The binder covers a patch of strands and adjoining loops on a PilZ domain-containing protein from Acidobacteriota, a surface that mixes nonpolar side chains, charged groups and exposed backbone. It is an 84-residue minibinder that faces this patch with its first and third helices. All structures here are models, and every effect on binding is a computed estimate that no experiment has tested.

Target sequence: MLVGNVILMGDRTSNDDSRGMSVRDRRFCIRYPFASDAVVLDLETGSRTEGVTSDLSMGGIFVCTSKPLPSNTRVRITLTRKDQKLDGLGMVRIVKPRIGMGIEFLDLEQPHYGVLRRWIEQLGKSR

Starting binder: QVSAEEIIDEAFEILWQYRDGEISDEEVYRKLSDWLEKYRDELERFKREIEEGIGKGYADEYRYVLKLAEFVEDFLEELKKELQ

Predicted structure:
């Protein structure tokens, strides 16, 4: 059984960013291996990208795709695993050419935050 | 016997190493090519079982493995052009 990596989304800090708020929270997020269907809608162009995810944290998700969107693109992301669905707003933060993109979850409404917490709790227990 | 989850996690580990700069283009190409060959029979079995409706409780996991394998094939094709 694999143990998730310790540091993922938003791990690098910027010297000129607001210290101690979102960056510190992201630094402590553990990422877990997580496969799901992902649909990413670019809110500026309407373009749609489909992929499979590779890892999940409380702060975000990585979507495997050969055609990642540019960094700082606002998106709507839909994750589907079995009978559960997470749907919300996100921002593309990390772009890895040929591999995919890391998407930060923006403020999730309660039903979807609950799905995220349950997924993370289940992943943490199976490790 | 290797589960679908274990097959997926093996590829994720290789991809994570590459994303983190721990292995080179040549090394990730070799490791993912080996991964595809290692699990060739399982991937064919997963395809058959989905088509036949067998293993309903594992259909999502089989599908995720197959989607991941397709992504890996696309990635390797693109990477091969750059290694030329």
């Amino acid at each position: 059984m694999l143990v998730g990596n310790v540091i993922l989304m938003g791990d690098r800090t910027s010297n000129d960013d607001s210290r101690g708020m979102s960056v510190r929270d992201r630094r402590f997020c553990i990422r877990y291996p997580f496969a799901s269907d992902a649909v990413v809608l670019d809110l500026e162009t309407g373009s749609r990208t489909e992929g499979v995810t590779s890892d999940l944290s409380m702060g975000g998700i990585f979507v495997c795709t050969s055609k990642p969107l540019p960094s700082n693109t606002r998106v709507r992301i839909t994750l589907t695993r079995k009978d559960q669905k997470l749907d919300g707003l996100g921002m593309v933060r990390i772009v890895k050419p040929r591999i995919g993109m890391g998407i930060e979850f923006l403020d999730l409404e309660q039903p979807h935050y609950g799905v995220l917490r349950r997924w993370i709790e289940q992943l943490g227990k199976s490790r | 016997q290797v589960s679908a989850e274990e097959i997926i996690d093996e590829a994720f580990e290789i991809l994570w190493q590459y994303r983190d700069g721990e292995i080179s283009d040549e090394e990730v190409y070799r490791k993912l090519s080996d991964w595809l060959e290692k699990y060739r029979d399982e991937l064919e079995r997963f395809k058959r079982e989905i088509e036949e409706g067998i293993g309903k409780g594992y259909a999502d996991e089989y599908r995720y493995v197959l989607k991941l394998a397709e992504f890996v094939e696309d990635f390797l094709e693109e990477l091969k052009k750059e290694l030329q």

Mutations always refer to the binder. Each round is built on and compared with the current lead, initially the starting design, and its mutations are carried forward only if it takes the lead.

## Round 1: positions 5, 16 and 19

The combination p.Glu5Trp/p.Trp16Asp/p.Arg19Glu, all in helix 1, is predicted to be very harmful. The binder's Trp16 and Arg19 originally cover the target's Pro33, Phe62 and Ile99, and both bond to its Asp55. Their acidic replacements pair instead with the target's Arg27 and, for Asp16, Arg31, while the new Trp5 meets target Pro33 and Arg127. The binder shifts, and the new salt bridges apparently cannot repay the lost contacts.

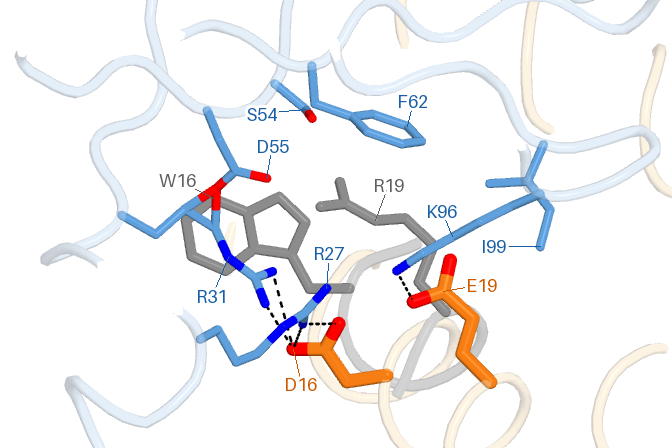
p.Arg19Glu and p.Trp16Asp near target Arg27, Arg31 and Asp55, with old side chains gray, new ones orange and target residues blue. Only one of the repeated predictions is pictured each time, with dashes for its possible hydrogen bonds; a bond that most other predictions lack is treated as absent in the text.

## Round 2: position 15

The mutation p.Leu15Ile is predicted to be helpful, and this design becomes the current lead. Leucine at this helix 1 site makes no lasting contact with the target, whereas isoleucine rests against the target's Ile99. Branching closer to the backbone probably puts the same nonpolar bulk where the target can reach it.

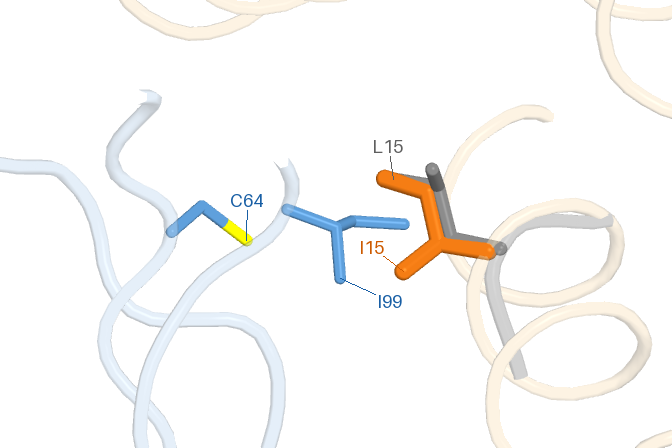
p.Leu15Ile beside target Cys64 and Ile99.

## Round 3: position 60

The calculation treats p.Asp60Glu, in helix 3, as neutral. Both acids lie against the target's Lys82. The longer glutamate hydrogen-bonds to that residue's backbone but also approaches the like-charged target Asp37, and the effects may cancel.

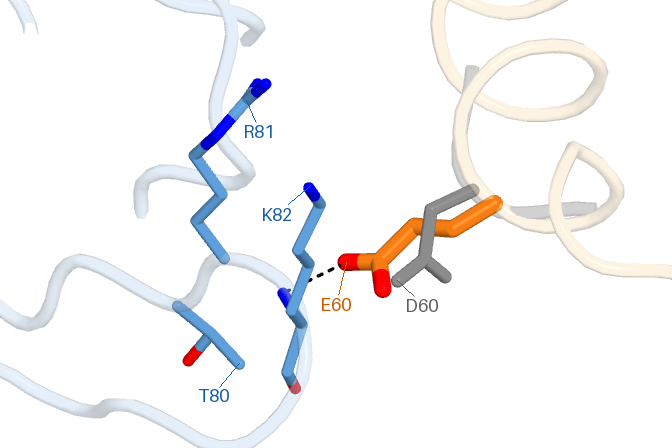
p.Asp60Glu beside target Arg81 and Lys82.

## Round 4: positions 12, 70 and 83

Together, p.Phe12Ser/p.Glu70Asp/p.Leu83Met are predicted to be harmless. The binder's Phe12 spreads across the target's Pro33 to Ala35, Thr53 and Ser54. Serine keeps only Pro33 and Ser54, but hydrogen-bonds to the latter's backbone, which may compensate for the missing ring. Binder positions 70 and 83 make no stable target contact in either form.

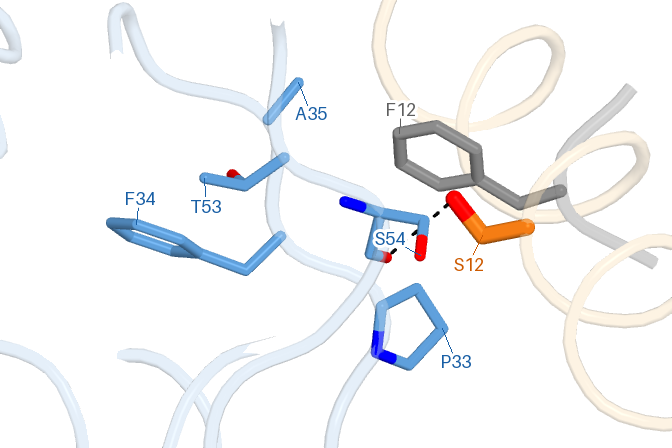
p.Phe12Ser among target Pro33, Phe34, Ala35 and Ser54.

## Round 5: positions 64 and 68

The helix 3 pair p.Tyr64Phe/p.Leu68Ala is neither favored nor disfavored by the calculation. Without its hydroxyl, the binder's ring at 64 loses a hydrogen bond to the backbone of target Thr80 but stays against target Ala35, Ser36 and Arg81. The binder's Ala68 only grazes the target's Val52, which leucine contacts fully. Neither the hydroxyl nor the leucine appears essential.

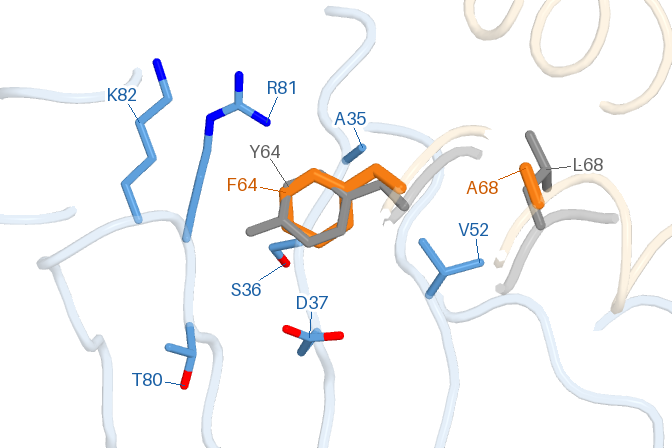
p.Tyr64Phe and p.Leu68Ala near target Ala35, Val52 and Thr80.

## Round 6: position 71

The mutation p.Phe71Tyr is strongly disfavored by the calculation. Tyrosine retains this helix 3 site's contacts with the target's Cys64, Thr65 and Ile99, and even adds a hydrogen bond to the Ile99 backbone. However, the binder's Ile15 loses its own contact with Ile99. The longer rigid side chain may disturb how the helices sit, though the contacts hardly explain so large a penalty.

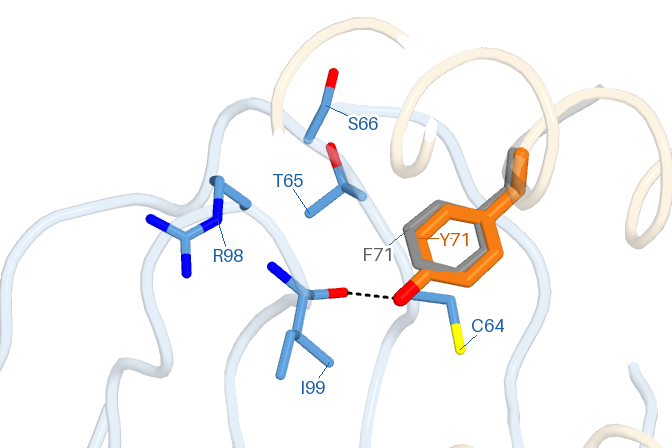
p.Phe71Tyr against target Cys64, Thr65 and Ile99.

## Round 7: positions 19, 64 and 82

For p.Arg19His/p.Tyr64Ala/p.Glu82Arg, the prediction is very harmful. In the current lead, the binder's Arg19 pairs with target Asp55, its Tyr64 covers target Ala35 and Ser36, and its Glu82 pairs with target Arg98. The variant cannot be placed reliably on the target, so its contacts are unknown. Altering both helices at once may remove too much support.

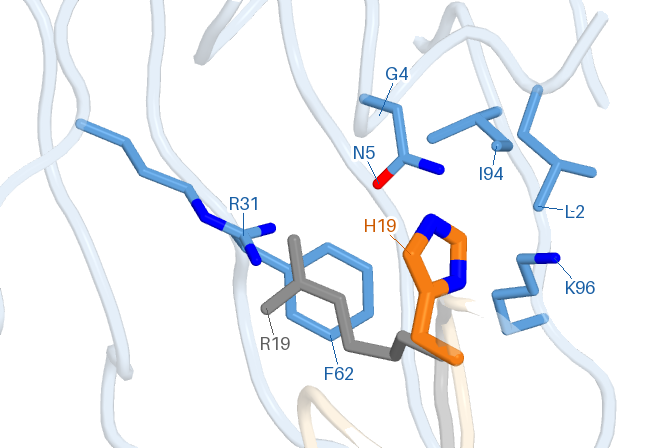
p.Arg19His, with the variant laid onto the earlier design's pose, near target Arg31, Phe62 and Lys96.

## Round 8: positions 12 and 18

In helix 1, p.Phe12Tyr/p.Tyr18Met is predicted to be harmful. The binder's Tyr12 gains a hydrogen bond to the backbone of target Thr53 but leaves target Ala35. Its Met18 still touches the target's Ile99, yet cannot make tyrosine's hydrogen bond to target Arg98. The binder's Ile15 also parts from Ile99, and either mutation could be responsible.

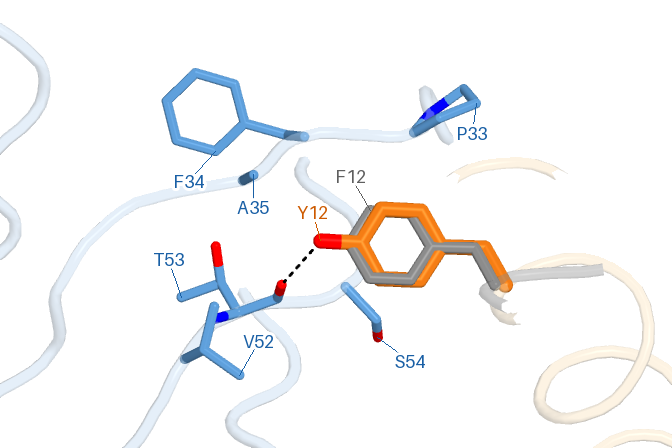
p.Phe12Tyr beside target Ala35, Thr53 and Ser54.

## Round 9: positions 12, 18 and 75

The calculation strongly disfavors p.Phe12Tyr/p.Tyr18Trp/p.Phe75Asp. The binder's Tyr12 again bonds to the backbone of target Thr53, and Trp18, like methionine, lacks the bond to target Arg98. In helix 3, Phe75 lies across the target's Arg98 and Ile99, whereas aspartate only brushes Arg98. With the binder's Ile15 also disengaged, reduced nonpolar cover around target Ile99 is a plausible cause.

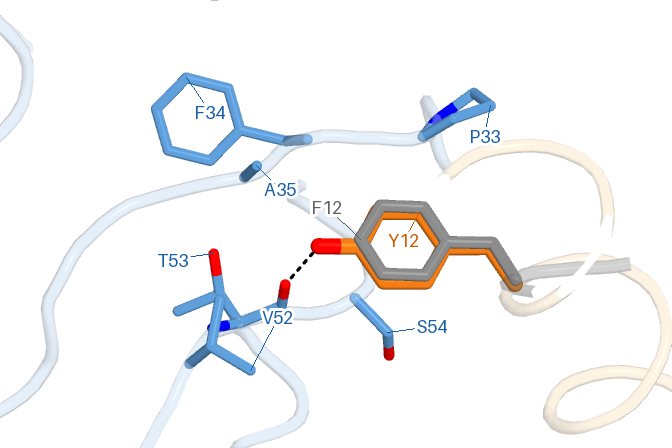
p.Phe12Tyr near target Pro33, Ala35 and Thr53.

## Round 10: positions 9 and 19

The pair p.Asp9Lys/p.Arg19Val is favored by the calculation and gives a new current lead. The binder's Arg19 bonds to target Ser54 and Asp55 but sits near the like-charged target Arg31. Valine gives up those bonds, escapes the repulsion and nestles against target Phe62 and Lys96, while the binder's Tyr18 gains a backbone hydrogen bond with Lys96. Its Lys9 contacts target Pro33 more fully than aspartate, despite nearing target Arg127. Closer nonpolar packing may explain the gain, but the mutations share the credit.

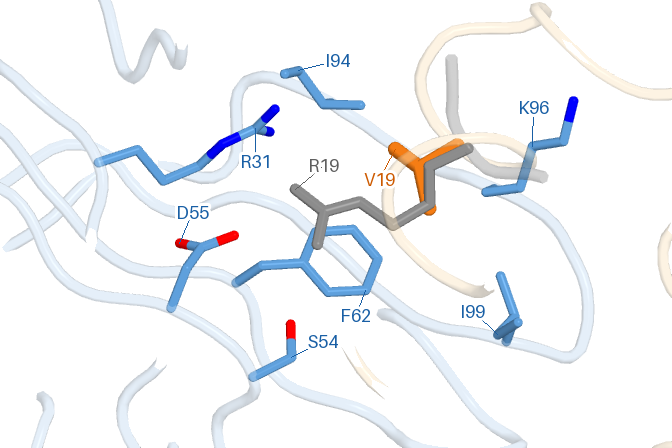
p.Arg19Val among target Arg31, Asp55, Phe62 and Lys96.

## Round 11: positions 12, 35 and 64

The combination p.Phe12Ser/p.Trp35Phe/p.Tyr64Leu is predicted to be helpful and takes over as the current lead. The binder's Ser12 again trades ring contacts for a bond to the backbone of target Ser54. Its Leu64 loses tyrosine's bond to target Thr80 but covers target Ala35, Ser36 and now Asp37. Binder position 35, in helix 2, has no lasting target contact before or after.

The smaller side chains may let the binder's Ile8 settle, as it now does, against the target's Pro33, Phe34 and Ala35. Serine brings no gain in round 4, so its value may depend on its companions.

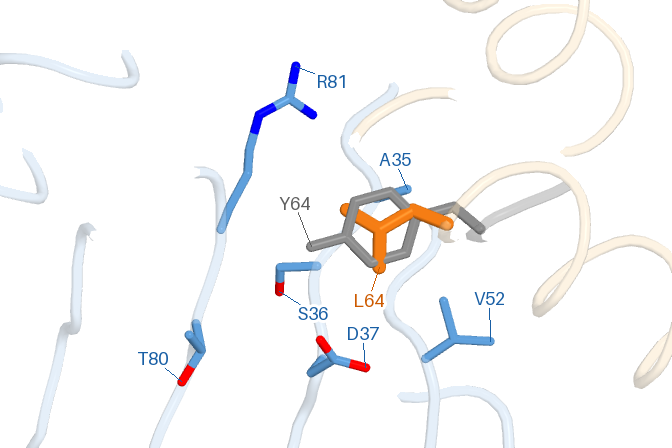
p.Tyr64Leu beside target Ala35, Ser36 and Asp37.

## Round 12: positions 16 and 71

The prediction for p.Trp16Phe/p.Phe71Arg is harmless. The smaller ring at binder position 16 stays with target Arg31 and exchanges target Val3 for Asn5. The binder's Arg71 keeps only target Cys64, losing Thr65 and Ile99. Arginine's flexibility may let it fit where tyrosine does not, though the contacts do not show why these losses cost so little.

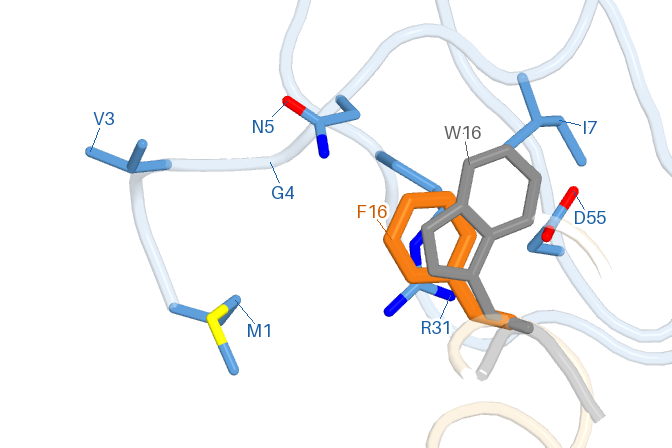
p.Trp16Phe near target Val3, Asn5 and Arg31.

## Round 13: positions 61 and 75

In helix 3, p.Glu61Tyr/p.Phe75Asp is predicted to be very harmful. The binder's Glu61 forms salt bridges with target Arg81 and Lys82, whereas tyrosine hydrogen-bonds to Arg81 and touches target Ala35. Its Asp75 pairs with target Arg98 but abandons Ile99. The binder moves, pulling its Ile8 off the target's Pro33 to Ala35. As in round 9, aspartate looks a poor substitute for the ring, though it is never tested alone.

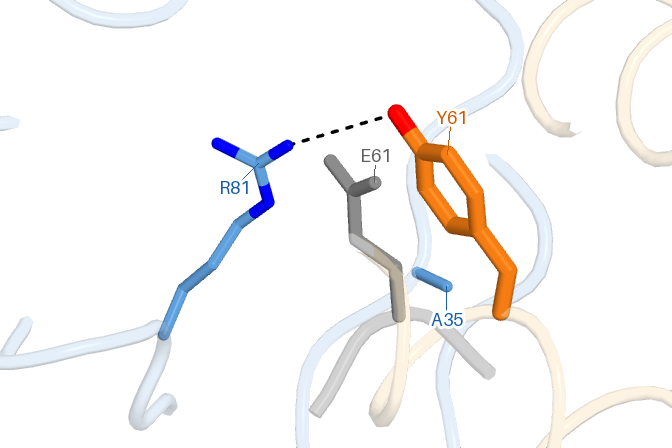
p.Glu61Tyr, with the old binder laid onto the new pose, near target Ala35 and Arg81.

## Round 14: positions 8 and 25

The pair p.Ile8Glu/p.Asp25Ser is predicted to be harmless. The binder's Glu8 keeps isoleucine's contacts with target Pro33 to Ala35, hydrogen-bonds to the backbone of Phe34 and Ala35, and pairs with target Arg81. These bonds may only repay the cost of taking a charge out of water. In helix 2, Ser25 forfeits just a marginal contact with target Arg98.

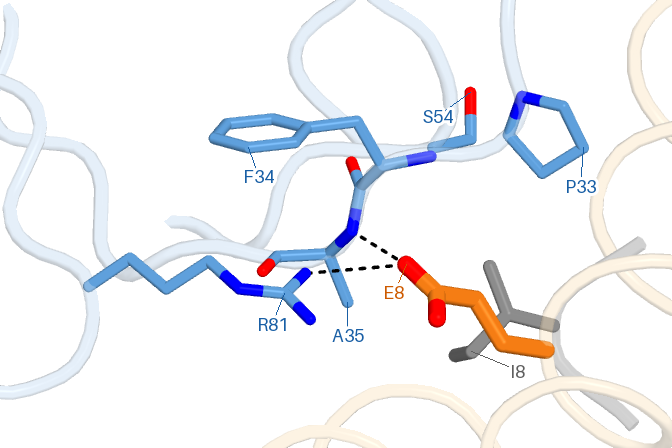
p.Ile8Glu beside target Phe34, Ala35 and Arg81.

## Round 15: positions 9, 15 and 64

The set p.Lys9Ile/p.Ile15Leu/p.Leu64Asn is disfavored by the calculation. The binder's Ile9 keeps target Pro33 and adds Arg127, while its Leu15 touches target Ile99 but loses Phe62. Its Asn64 bonds to the backbone of target Ala35 and leaves Asp37. Undoing the round 2 mutation probably contributes, and a polar amide at 64 may too.

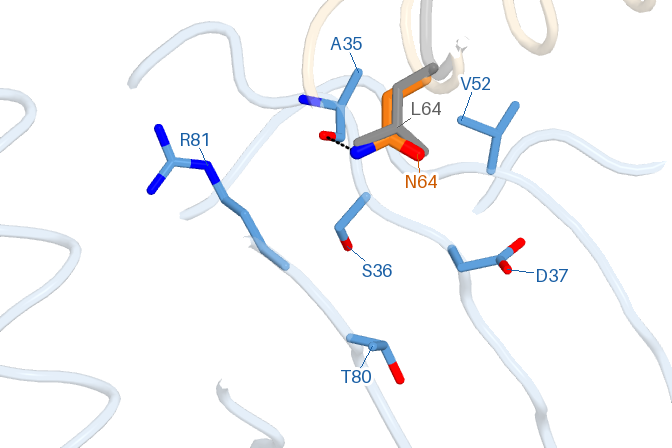
p.Leu64Asn near target Ala35, Ser36 and Asp37.

## Round 16: positions 67, 68 and 71

The calculation is indifferent to p.Lys67Gln/p.Leu68Ile/p.Phe71His. The binder's Gln67 loses lysine's salt bridge to target Asp37 and its bond to the backbone of target Gly51, while Ile68 keeps target Val52. The binder's His71 preserves phenylalanine's contacts and bonds to the backbone of target Ile99. Tyrosine also bonds there, so its penalty more likely reflects shape than polarity.

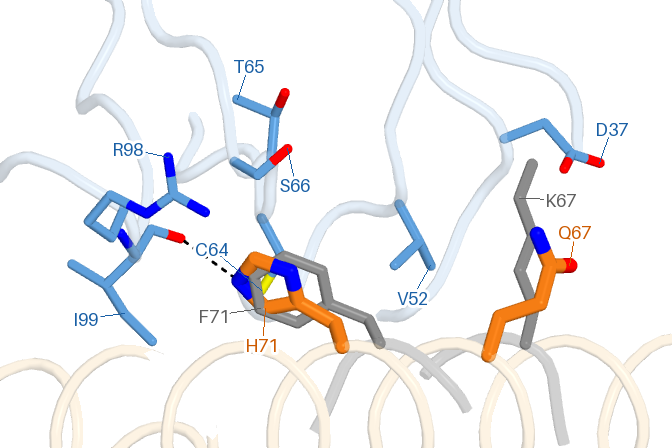
p.Phe71His and p.Lys67Gln near target Asp37, Cys64 and Ile99.

## Round 17: position 71

On its own, p.Phe71Trp is predicted to be very harmful. Tryptophan meets the same target residues as phenylalanine, Cys64, Thr65 and Ile99, but the binder's Tyr18 and Val19 lose interactions with target Lys96. An enlarged rigid ring may lever helix 1 out of place, which would also fit the tolerance of compact histidine and flexible arginine.

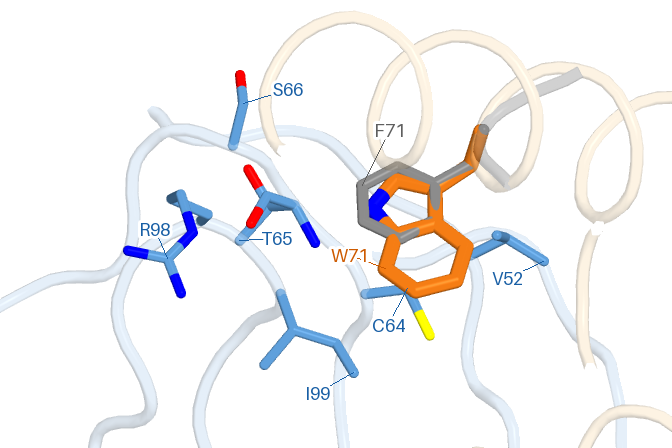
p.Phe71Trp against target Cys64, Thr65 and Ile99.

## Round 18: position 8

The mutation p.Ile8Val is predicted to be harmless. Valine reaches the target's Pro33, Phe34 and Ala35 just as isoleucine does, so the extra carbon appears dispensable.

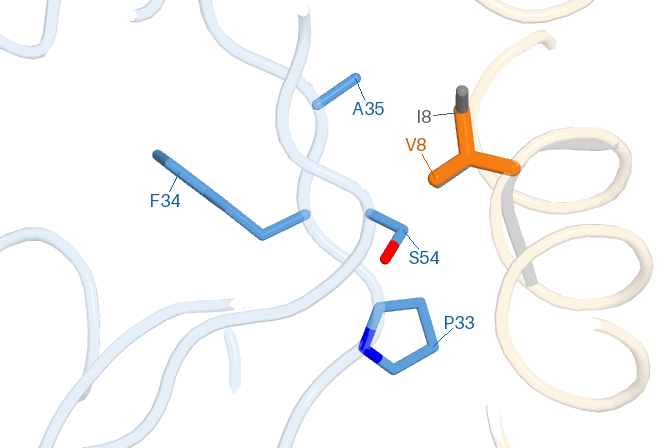
p.Ile8Val beside target Pro33, Phe34 and Ala35.

## Round 19: positions 12, 18 and 19

The helix 1 set p.Ser12Gln/p.Tyr18Trp/p.Val19Met is strongly disfavored by the calculation. The binder's Gln12 bonds to the backbone of target Phe34 and Thr53 instead of Ser54. Its Trp18 and Met19 keep target Ile99 and Phe62, respectively, but both lose Lys96. The binder shifts and its Ile8 lets go of target Pro33 to Ala35, suggesting that the combined bulk unseats the helix.

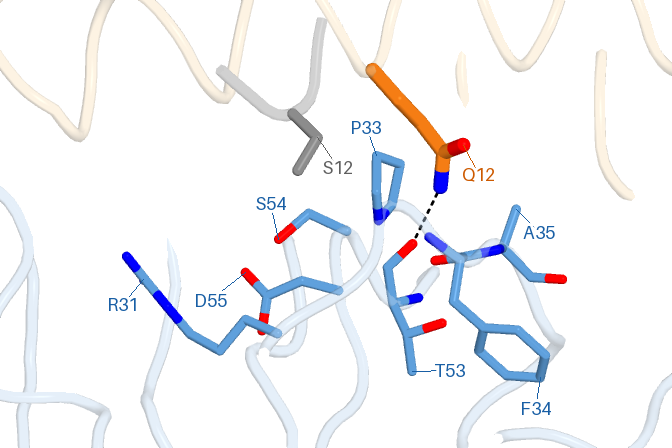
p.Ser12Gln among target Phe34, Thr53 and Ser54.

## The final design and the target's preferences

The best design is that of round 11, carrying p.Asp9Lys/p.Phe12Ser/p.Leu15Ile/p.Arg19Val/p.Trp35Phe/p.Tyr64Leu. The calculation strongly favors it over the start and models its interface with confidence.

Final binder: QVSAEEIIKEASEIIWQYVDGEISDEEVYRKLSDFLEKYRDELERFKREIEEGIGKGYADEYRLVLKLAEFVEDFLEELKKELQ

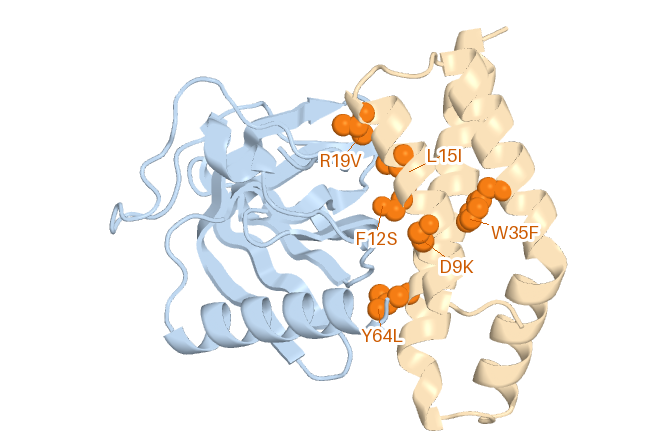
The whole final complex, with the target pale blue, the binder pale orange and side chains that differ from the start as orange spheres.

On helix 1, the predictions favor compact, branched side chains facing the target's Phe62, Lys96 and Ile99. Isoleucine at binder position 15 is the only gain traced to a single mutation; valine at 19 arrives with lysine at 9. Tyrosine is worth keeping at 18, since every variant replacing it fares worse, though none isolates it. Serine at 12 suits the backbone of target Ser54, while position 8 accepts isoleucine, valine or glutamate against target Pro33 to Ala35. Position 16 tolerates either tryptophan or phenylalanine beside target Arg31.

On helix 3, the predictions favor leucine at binder position 64, over target Ala35 to Asp37, and phenylalanine at 71 and 75, around target Ile99. Glutamate at 61 complements the target's Arg81 and Lys82, while positions 60, 67 and 68 appear more forgiving.

The clearest things to avoid are tyrosine and tryptophan at binder position 71. Evidence from combined mutations also warns against acids at 16, 19 and 75, and against tyrosine or glutamine at 12. Added hydrogen bonds and salt bridges repeatedly bring no predicted gain, so the models favor close-fitting side chains that let both helices rest on the target together.